Fitting an antibody to the helices and loop of a DUF86 domain-containing protein

This site on a DUF86 domain-containing protein poses a problem of mixed chemistry. Helices bearing glutamates and arginines flank a loop that offers backbone hydrogen bonds and small nonpolar patches. A binder has to accommodate both signs of charge while fitting against that loop. The binder here is an antibody Fv, with residues numbered sequentially along each chain rather than by an antibody convention. Every structure and every effect on binding described here comes from computation, not measurement.

Target sequence: MDLQTRVLTIISDIDRFFRDYEKITSEGAIQDADTTRFHAISMVLFTILNLSFELGEEVIGYRHAGLPSTYRDIFRILWEEKLIDENIREKMSHMVYYRNRLAHQYAGLNREDIDAIISNIDVIKNYIQKMKVALKEVSSC

Starting antibody: VH: EVQLQESGPSLVKPSQTLSLTCSVTGVEEDEMTGNWIRKFPGNKFEYMGYILVSGRAYYNPSLKSRISFTRDTSKNQFYLKLNSVTTEDTATYYCAISYKNIWGAGTTVTVSS VL: DVVMTQSPVSLPVSLGDQASISCRSSQSLVNRGGNNYLHWFLQKPGQSPKLLIYKASNRASGVPDRFSGSGSGTDFTFKISRVEAEDLGVYFCFQGLYYPFTFGGGTKLEIK

Backbone model:
């Protein structure tokens, strides 16, 4: 799969999962007893985070900015290349912690982890927009 | 703290497939980039390729038709497979999660009949 | 592929001497962000390579200040201000900008 196809697929999937996010959250607060909505939002947020990190990898490769060792390393590199500011770097680096907790604690939902990700959803959107800008020449070819 | 160890055969016959494992310990991250580098006799290094944090692999074009990388995140391992080896594949093979500063000790593989 | 040319191939020294190693690349190693993706490694016998200098001039963690790197674009220099016995081995430059990444041929630092 070539670079353009990979980038367009990632962006399309991100947009689709954000539509799912908006649908789930538009129905009001997720009650503790509503395990169906908790599982749904957990999978949606987990997927958004994974795709967001993958998009950062594509930017690093396209910009010839070395090779990240871990997901957290993606955000350090993007910051050193001046593609994201310190607030985005810090917040997105912390999202790796929550992504990993979701991966390991999936069977037992944790409201605090979900709430933490949701409270940073605007930062995640801002990050994705900056990555889209950095990849504009790829996606427009 | 972070340690990498290569494992696999020290001797492989020509035309066979070389399979190596990199085992990683001391890392809190679930996902890591895996790199493979080899050193031929005479101090000549070749960067063989990498498997990204997200799991997509990239290969040196000189090896493209013969090489593949995979990984098992649950075991903190990543793997090298090199098909159709010849005596020219005799080298010390290194794995790394940072091509700059986190390398394994290396394993010497001889291809001989 | 980017060709990395090191000189000298062998560098005999006395302990306490200065040492200087040159690395030239066939293409500029500066990315859009202005960083030089040229790194220096030391490999001692029976050991894996150890990073000394990254991005041309930055010392890796734990590397003594007697090691330094300089240069930009296509021409790079690695220096040891006072050679110690533990510094003996083969030094390699490495470019991490253009795939496939490539190494120099090495410079053996050895006692006269």
């Amino acid at each position: 799969m070539d670079l353009q196809t990979r980038v367009l697929t990632i962006i399309s999937d991100i947009d689709r999962f954000f539509r799912d996010y908006e649908k789930i959250t538009s129905e009001g607060a997720i009650q503790d007893a509503d395990t169906t909505r908790f599982h749904a939002i957990s999978m949606v947020l987990f997927t958004i985070l994974n795709l967001s990190f993958e998009l950062g990898e594509e930017v690093i490769g396209y910009r010839h900015a070395g090779l990240p060792s871990t997901y957290r390393d993606i955000f350090r590199i993007l910051w050193e290349e001046k593609l994201i500011d310190e607030n985005i770097r810090e917040k997105m680096s912390h999202m790796v912690y929550y992504r990993n907790r979701l991966a390991h604690q999936y069977a037992g939902l944790n409201r605090e982890d979900i709430d933490a990700i949701i409270s940073n959803i605007d930062v995640i959107k801002n990050y994705i927009q900056k990555m889209k800008v950095a990849l504009k020449e790829v996606s427009s070819c | 703290e972070v340690q990498l160890q290569e494992s696999g055969p020290s001797l492989v016959k020509p035309s066979q497939t070389l399979s190596l494992t990199c085992s990683v310990t001391g890392v809190e991250e679930d996902e890591m980039t895996g790199n493979w580098i080899r050193k031929f006799p005479g101090n000549k290094f070749e960067y063989m390729g990498y498997i990204l944090v997200s799991g997509r692999a990239y290969y040196n074009p000189s090896l493209k038709s013969r090489i593949s990388f995979t990984r098992d995140t649950s075991k903190n391992q990543f793997y090298l497979k090199l098909n159709s080896v010849t005596t020219e594949d005799t080298a010390t093979y290194y794995c790394a999660i940072s091509y700059k500063n986190i390398w394994g000790a290396g394993t010497t593989v001889t291809v001989s009949s | 592929d980017v060709v990395m040319t090191q000189s000298p191939v062998s560098l005999p020294v006395s302990l306490g001497d200065q040492a200087s190693i040159s690395c030239r690349s066939s293409q500029s190693l500066v990315n859009r962000g202005g960083n030089n993706y040229l790194h220096w490694f030391l490999q001692k016998p029976g050991q894996s390579p150890k990073l000394l200098i990254y991005k041309a001039s930055n010392r890796a963690s734990g590397v003594p200040d007697r090691f330094s790197g300089s240069g930009s674009g296509t021409d790079f220099t690695f220096k040891i201000s006072r050679v110690e016995a533990e510094d003996l081995g083969v030094y390699f430059c490495f470019q991490g900008l253009y795939y496939p990444f490539t190494f120099g041929g090495g410079t053996k630092l050895e006692i006269k």

In the starting model, the target loop from His64 to Thr70 lies against both antibody chains. Heavy CDR-H1 reaches target Arg72, Arg99 and His104, while CDR-H2 faces target Arg6, Glu54, Glu57 and Glu58. Each trial makes one replacement in the reference, meaning the best design so far, and is compared with it.

1. Changing heavy glutamate 31 to aspartate gives a poorer predicted binder. In CDR-H1, Glu31 forms a salt bridge with target Arg99 and rests against target Tyr71. Aspartate, one methylene shorter, keeps the bridge but loses the ring contact, and a few heavy-chain contacts with the target loop and Glu57 also disappear. Length seems to matter as well as charge, and Glu31 stays.

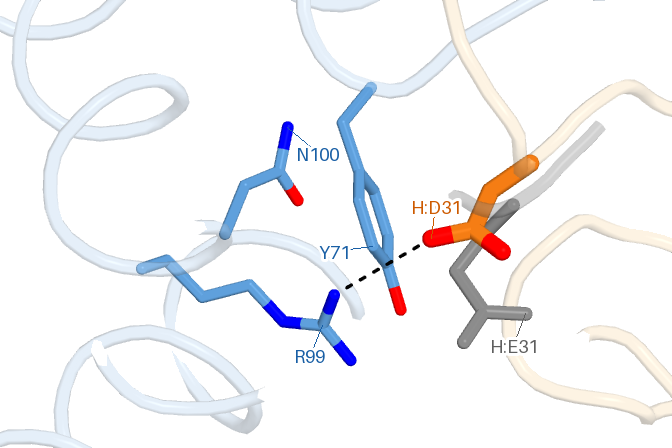
Heavy glutamate 31 to aspartate near target Tyr71, Arg99 and Asn100, with the old side chain gray, the new one orange and target residues blue. Here and below, any dashes link polar atoms that lie close in one sampled model; the text goes by what most predictions agree on, which may be fewer bonds.

2. With heavy arginine 56 to lysine, in CDR-H2, computed binding goes down sharply. Arg56 bridges to target Glu54 and Glu58 and lies against target Arg6 despite their like charges. Lysine keeps both bridges and stays near Arg6, but no longer fits against it. Two backbone hydrogen bonds elsewhere are also lost. Flat guanidinium groups can stack together, so lysine may retain the repulsion without the compensating contact.

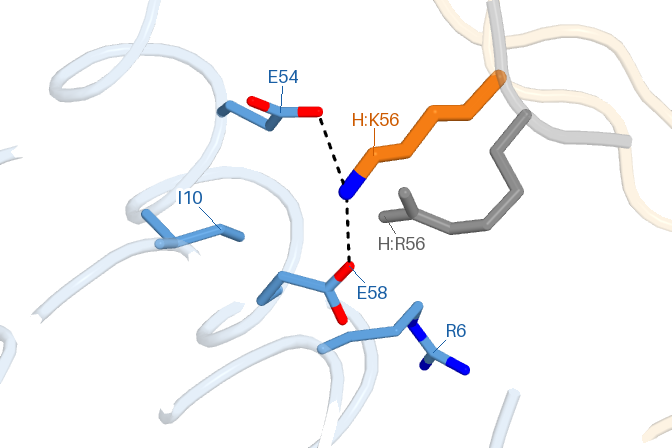
Heavy arginine 56 to lysine, with target Arg6, Ile10, Glu54 and Glu58.

3. Heavy arginine 56 to glutamine scores far below the reference. Neutral glutamine would avoid repelling target Arg6, but cannot form salt bridges with Glu54 and Glu58. The model finds no reliable placement for this antibody, so that explanation remains tentative.

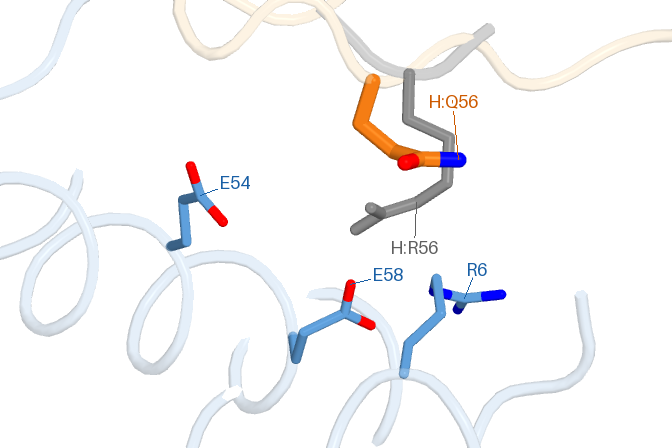
Heavy arginine 56 to glutamine, with target Arg6, Glu54 and Glu58.

4. Predicted affinity falls steeply when heavy threonine 33 goes to asparagine. This CDR-H1 threonine hydrogen-bonds to the backbone of target Pro68 and Ser69 and nestles against Leu67 and Ser69. Asparagine preserves those bonds and adds one to target Glu57, but gives up the packing, while heavy Glu31 and Val53 also lose contacts. The compact, branched shape of threonine appears to be worth more than an extra polar bond.

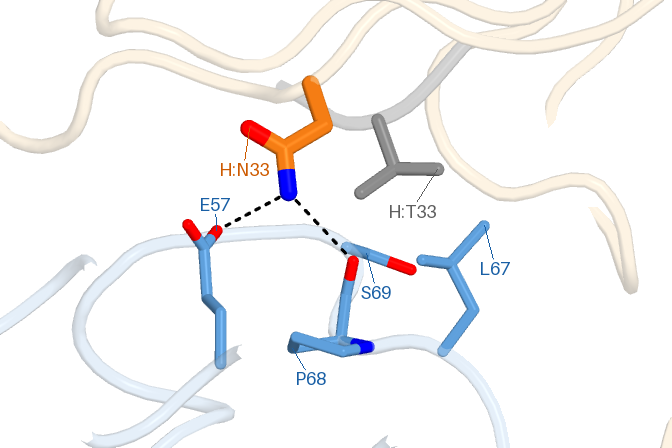
Heavy threonine 33 to asparagine, with target Glu57, Leu67, Pro68 and Ser69.

5. Replacing heavy valine 53 with proline, in CDR-H2, yields a much better predicted binder. Both residues touch target Thr70 and Tyr71, but proline has no backbone NH and loses the hydrogen bond to target Glu57. Heavy Leu52 now meets target Pro68, and heavy Ser98 meets Ser69. Some other contacts vanish, including the bridge from heavy Arg56 to target Glu54. The contacts alone do not explain the gain, though the ring may hold CDR-H2 in a favorable shape. The Pro53 design becomes the reference.

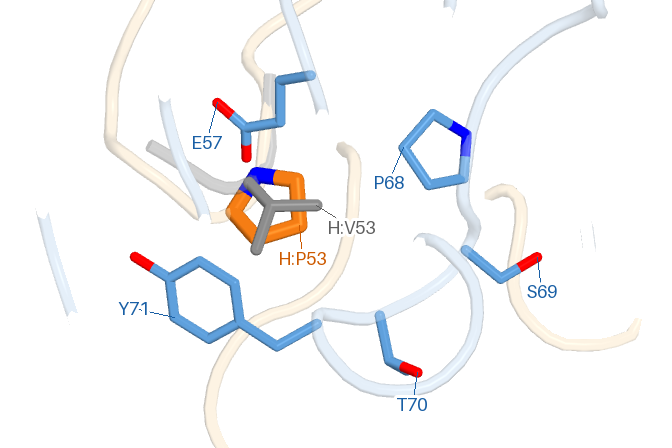
Heavy valine 53 to proline, with target Glu57 and Pro68 through Tyr71.

6. The design with heavy arginine 56 to aspartate is predicted to bind far worse. In this reference, Arg56 still lies against target Arg6. Aspartate loses that contact and puts a negative charge near target Glu54, Glu57 and Glu58, brushing Glu54 itself. The antibody shifts, and light Phe101 parts from target Leu67. Repulsion probably adds to the cost of losing the Arg6 contact, and Arg56 stays.

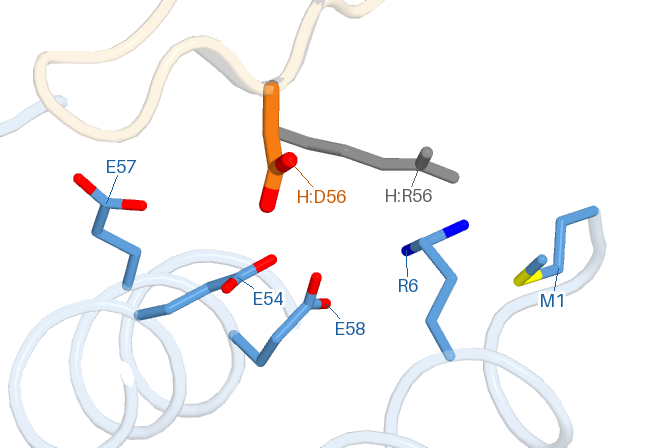
Heavy arginine 56 to aspartate, with target Met1, Arg6, Glu54, Glu57 and Glu58.

7. Heavy tyrosine 50 to isoleucine sends computed binding a long way down. Tyr50, in CDR-H2, covers target Leu67. Isoleucine is hydrophobic but lacks the reach and broad face of the ring, which may be the problem. The modelled complex is too uncertain to show what it touches.

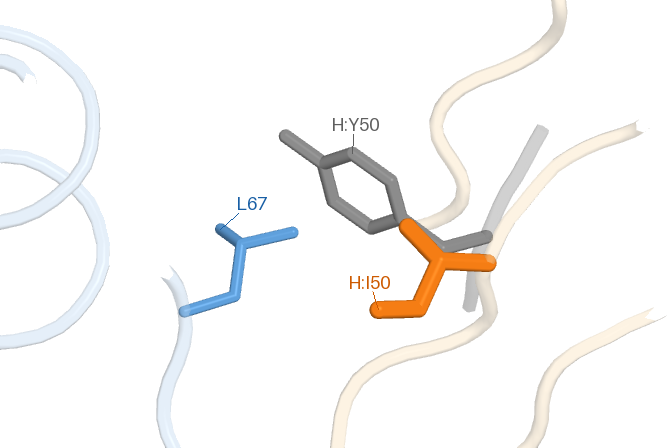
Heavy tyrosine 50 to isoleucine, with target Leu67.

8. Turning heavy proline 53 to leucine lowers predicted affinity. Leucine restores the backbone bond to target Glu57 and extends the packing beyond Thr70 and Tyr71 to Glu57, Pro68 and Ile74. Light Arg32 also gains a salt bridge to target Glu137. However, the contacts that heavy Leu52 and Ser98 acquired with proline disappear. The added bulk evidently does not compensate, perhaps because the backbone is less constrained.

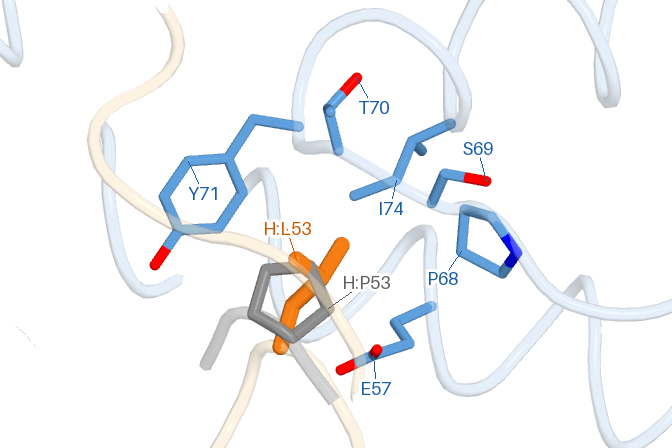
Heavy proline 53 to leucine, with target Glu57, Pro68 through Tyr71, and Ile74.

9. Heavy proline 53 to histidine makes a far poorer predicted binder. A larger, polar ring may fit badly where proline meets target Thr70 and Tyr71. With no trustworthy binding arrangement to inspect, this is only an inference.

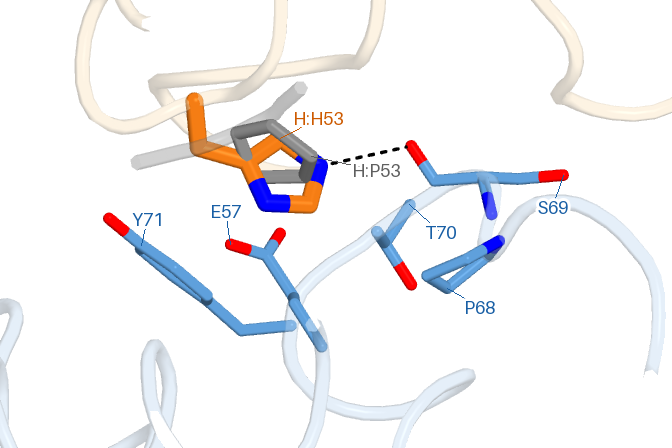
Heavy proline 53 to histidine, with target Glu57 and Pro68 through Tyr71.

10. Heavy aspartate 30 to proline, in CDR-H1, scores above the reference. Asp30 hydrogen-bonds to target Asn100, whereas proline sits against target His104, and neighboring heavy Glu31 gains a hydrogen bond to that histidine. The ring plausibly steadies CDR-H1 while offering a nonpolar surface. The new reference carries both Pro30 and Pro53.

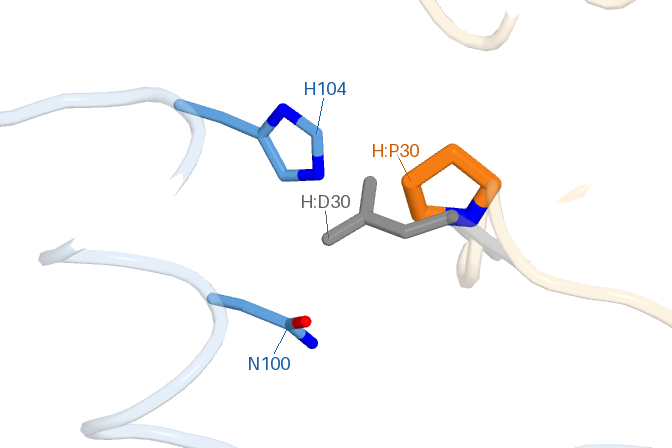
Heavy aspartate 30 to proline, with target Asn100 and His104.

11. Computed binding drops heavily with heavy proline 53 to alanine. In this reference, proline touches target Thr70 and Tyr71 and makes a backbone hydrogen bond to Tyr71. Alanine keeps only the side-chain contact with Tyr71. Smallness alone is not enough, which suggests that proline supplies both a close fit and backbone restraint.

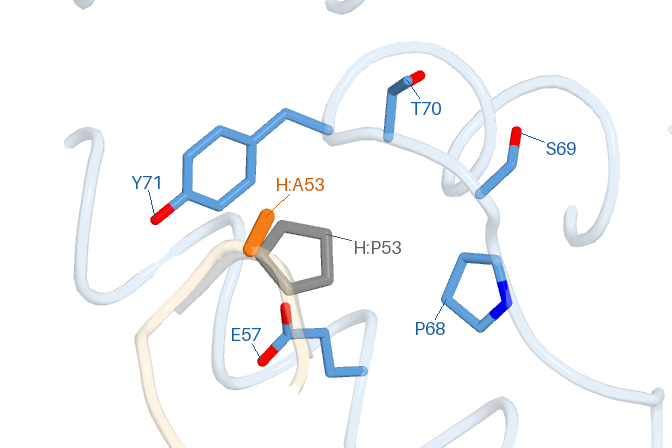
Heavy proline 53 to alanine, with target Glu57 and Pro68 through Tyr71.

12. Exchanging heavy serine 54 for threonine, in CDR-H2, leaves the design far below the reference in predicted binding. Serine bonds to target Glu57 through both backbone and side chain. Threonine keeps these bonds and also presses against target Phe53, Glu54, Glu57 and Tyr71. Elsewhere, heavy Tyr58 gains a bond to target Glu58, while heavy Pro30 leaves His104. The extra methyl may crowd a tight space.

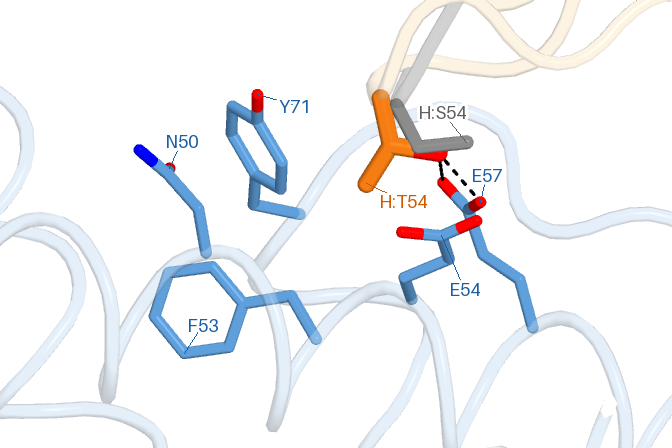
Heavy serine 54 to threonine, with target Asn50, Phe53, Glu54, Glu57 and Tyr71.

13. Light asparagine 35 to serine leaves predicted affinity about unchanged. In the reference, this CDR-L1 asparagine only grazes target Glu81, and the shorter serine makes no lasting contact. There seems to be little to lose here, and the reference keeps Asn35.

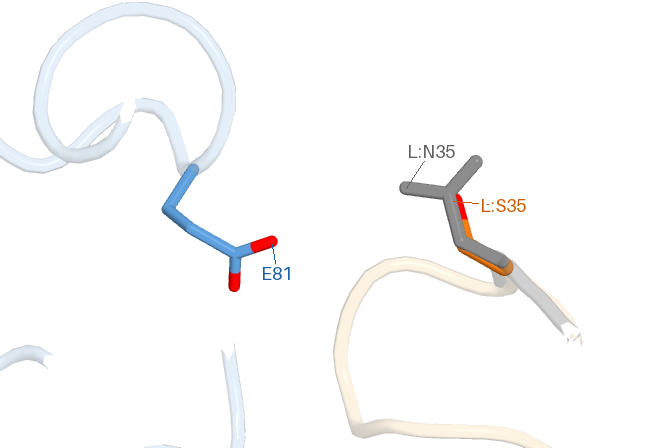
Light asparagine 35 to serine, with target Glu81.

14. With heavy serine 54 to asparagine, the antibody is predicted to bind much worse. A larger amide takes the place of the hydroxyl that bonds to target Glu57. Crowding would fit both this result and that of threonine, but the model cannot place the antibody with enough certainty to confirm it.

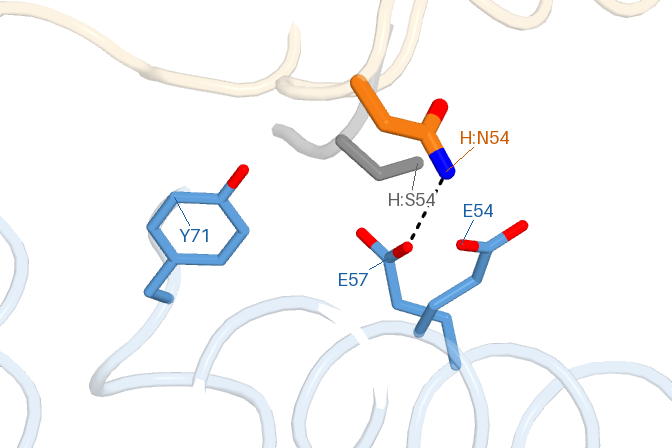
Heavy serine 54 to asparagine, with target Glu54, Glu57 and Tyr71.

The best design overall comes from trial 10 and carries heavy valine 53 to proline and heavy aspartate 30 to proline. It is predicted to bind far better than the start, and its interface is modelled with confidence.

Final antibody: VH: EVQLQESGPSLVKPSQTLSLTCSVTGVEEPEMTGNWIRKFPGNKFEYMGYILPSGRAYYNPSLKSRISFTRDTSKNQFYLKLNSVTTEDTATYYCAISYKNIWGAGTTVTVSS VL: DVVMTQSPVSLPVSLGDQASISCRSSQSLVNRGGNNYLHWFLQKPGQSPKLLIYKASNRASGVPDRFSGSGSGTDFTFKISRVEAEDLGVYFCFQGLYYPFTFGGGTKLEIK

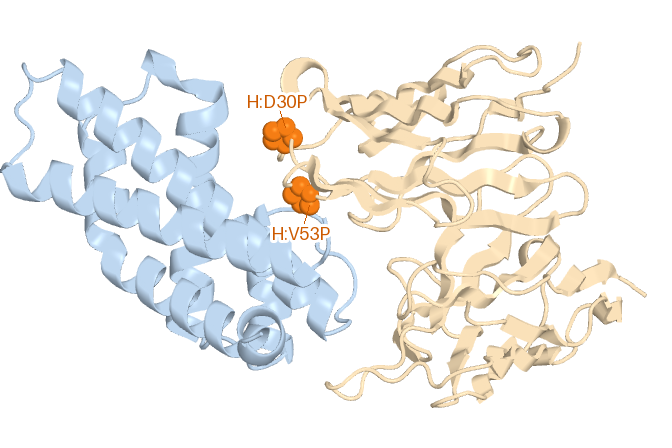
The whole final complex, with the target pale blue, the antibody pale orange and side chains that differ from the start shown as orange spheres.

For this target, the predictions favor a closely fitted heavy CDR-H1 and CDR-H2. CDR-H1 does best with proline at 30 against target His104, a glutamate at 31 long enough to reach both Tyr71 and Arg99, and compact threonine at 33 along the loop backbone. CDR-H2 does best with aromatic tyrosine at 50 over target Leu67, proline at 53 against Thr70 and Tyr71, a small serine at 54 bonded to Glu57, and arginine at 56 beside Arg6. Heavy Glu29 pairs with target Arg72, and light Asn31, Tyr37, Leu97 and Phe101 hold the stretch from His64 to Leu67, though these positions are untested. Light position 35 tolerates serine.

The predictions argue against negative charge facing the target's glutamate cluster, extra bulk at heavy 54, and giving up proline at heavy 53 for the smaller or larger residues tried. Preserving a charge or adding contacts does not by itself make a better predicted binder here.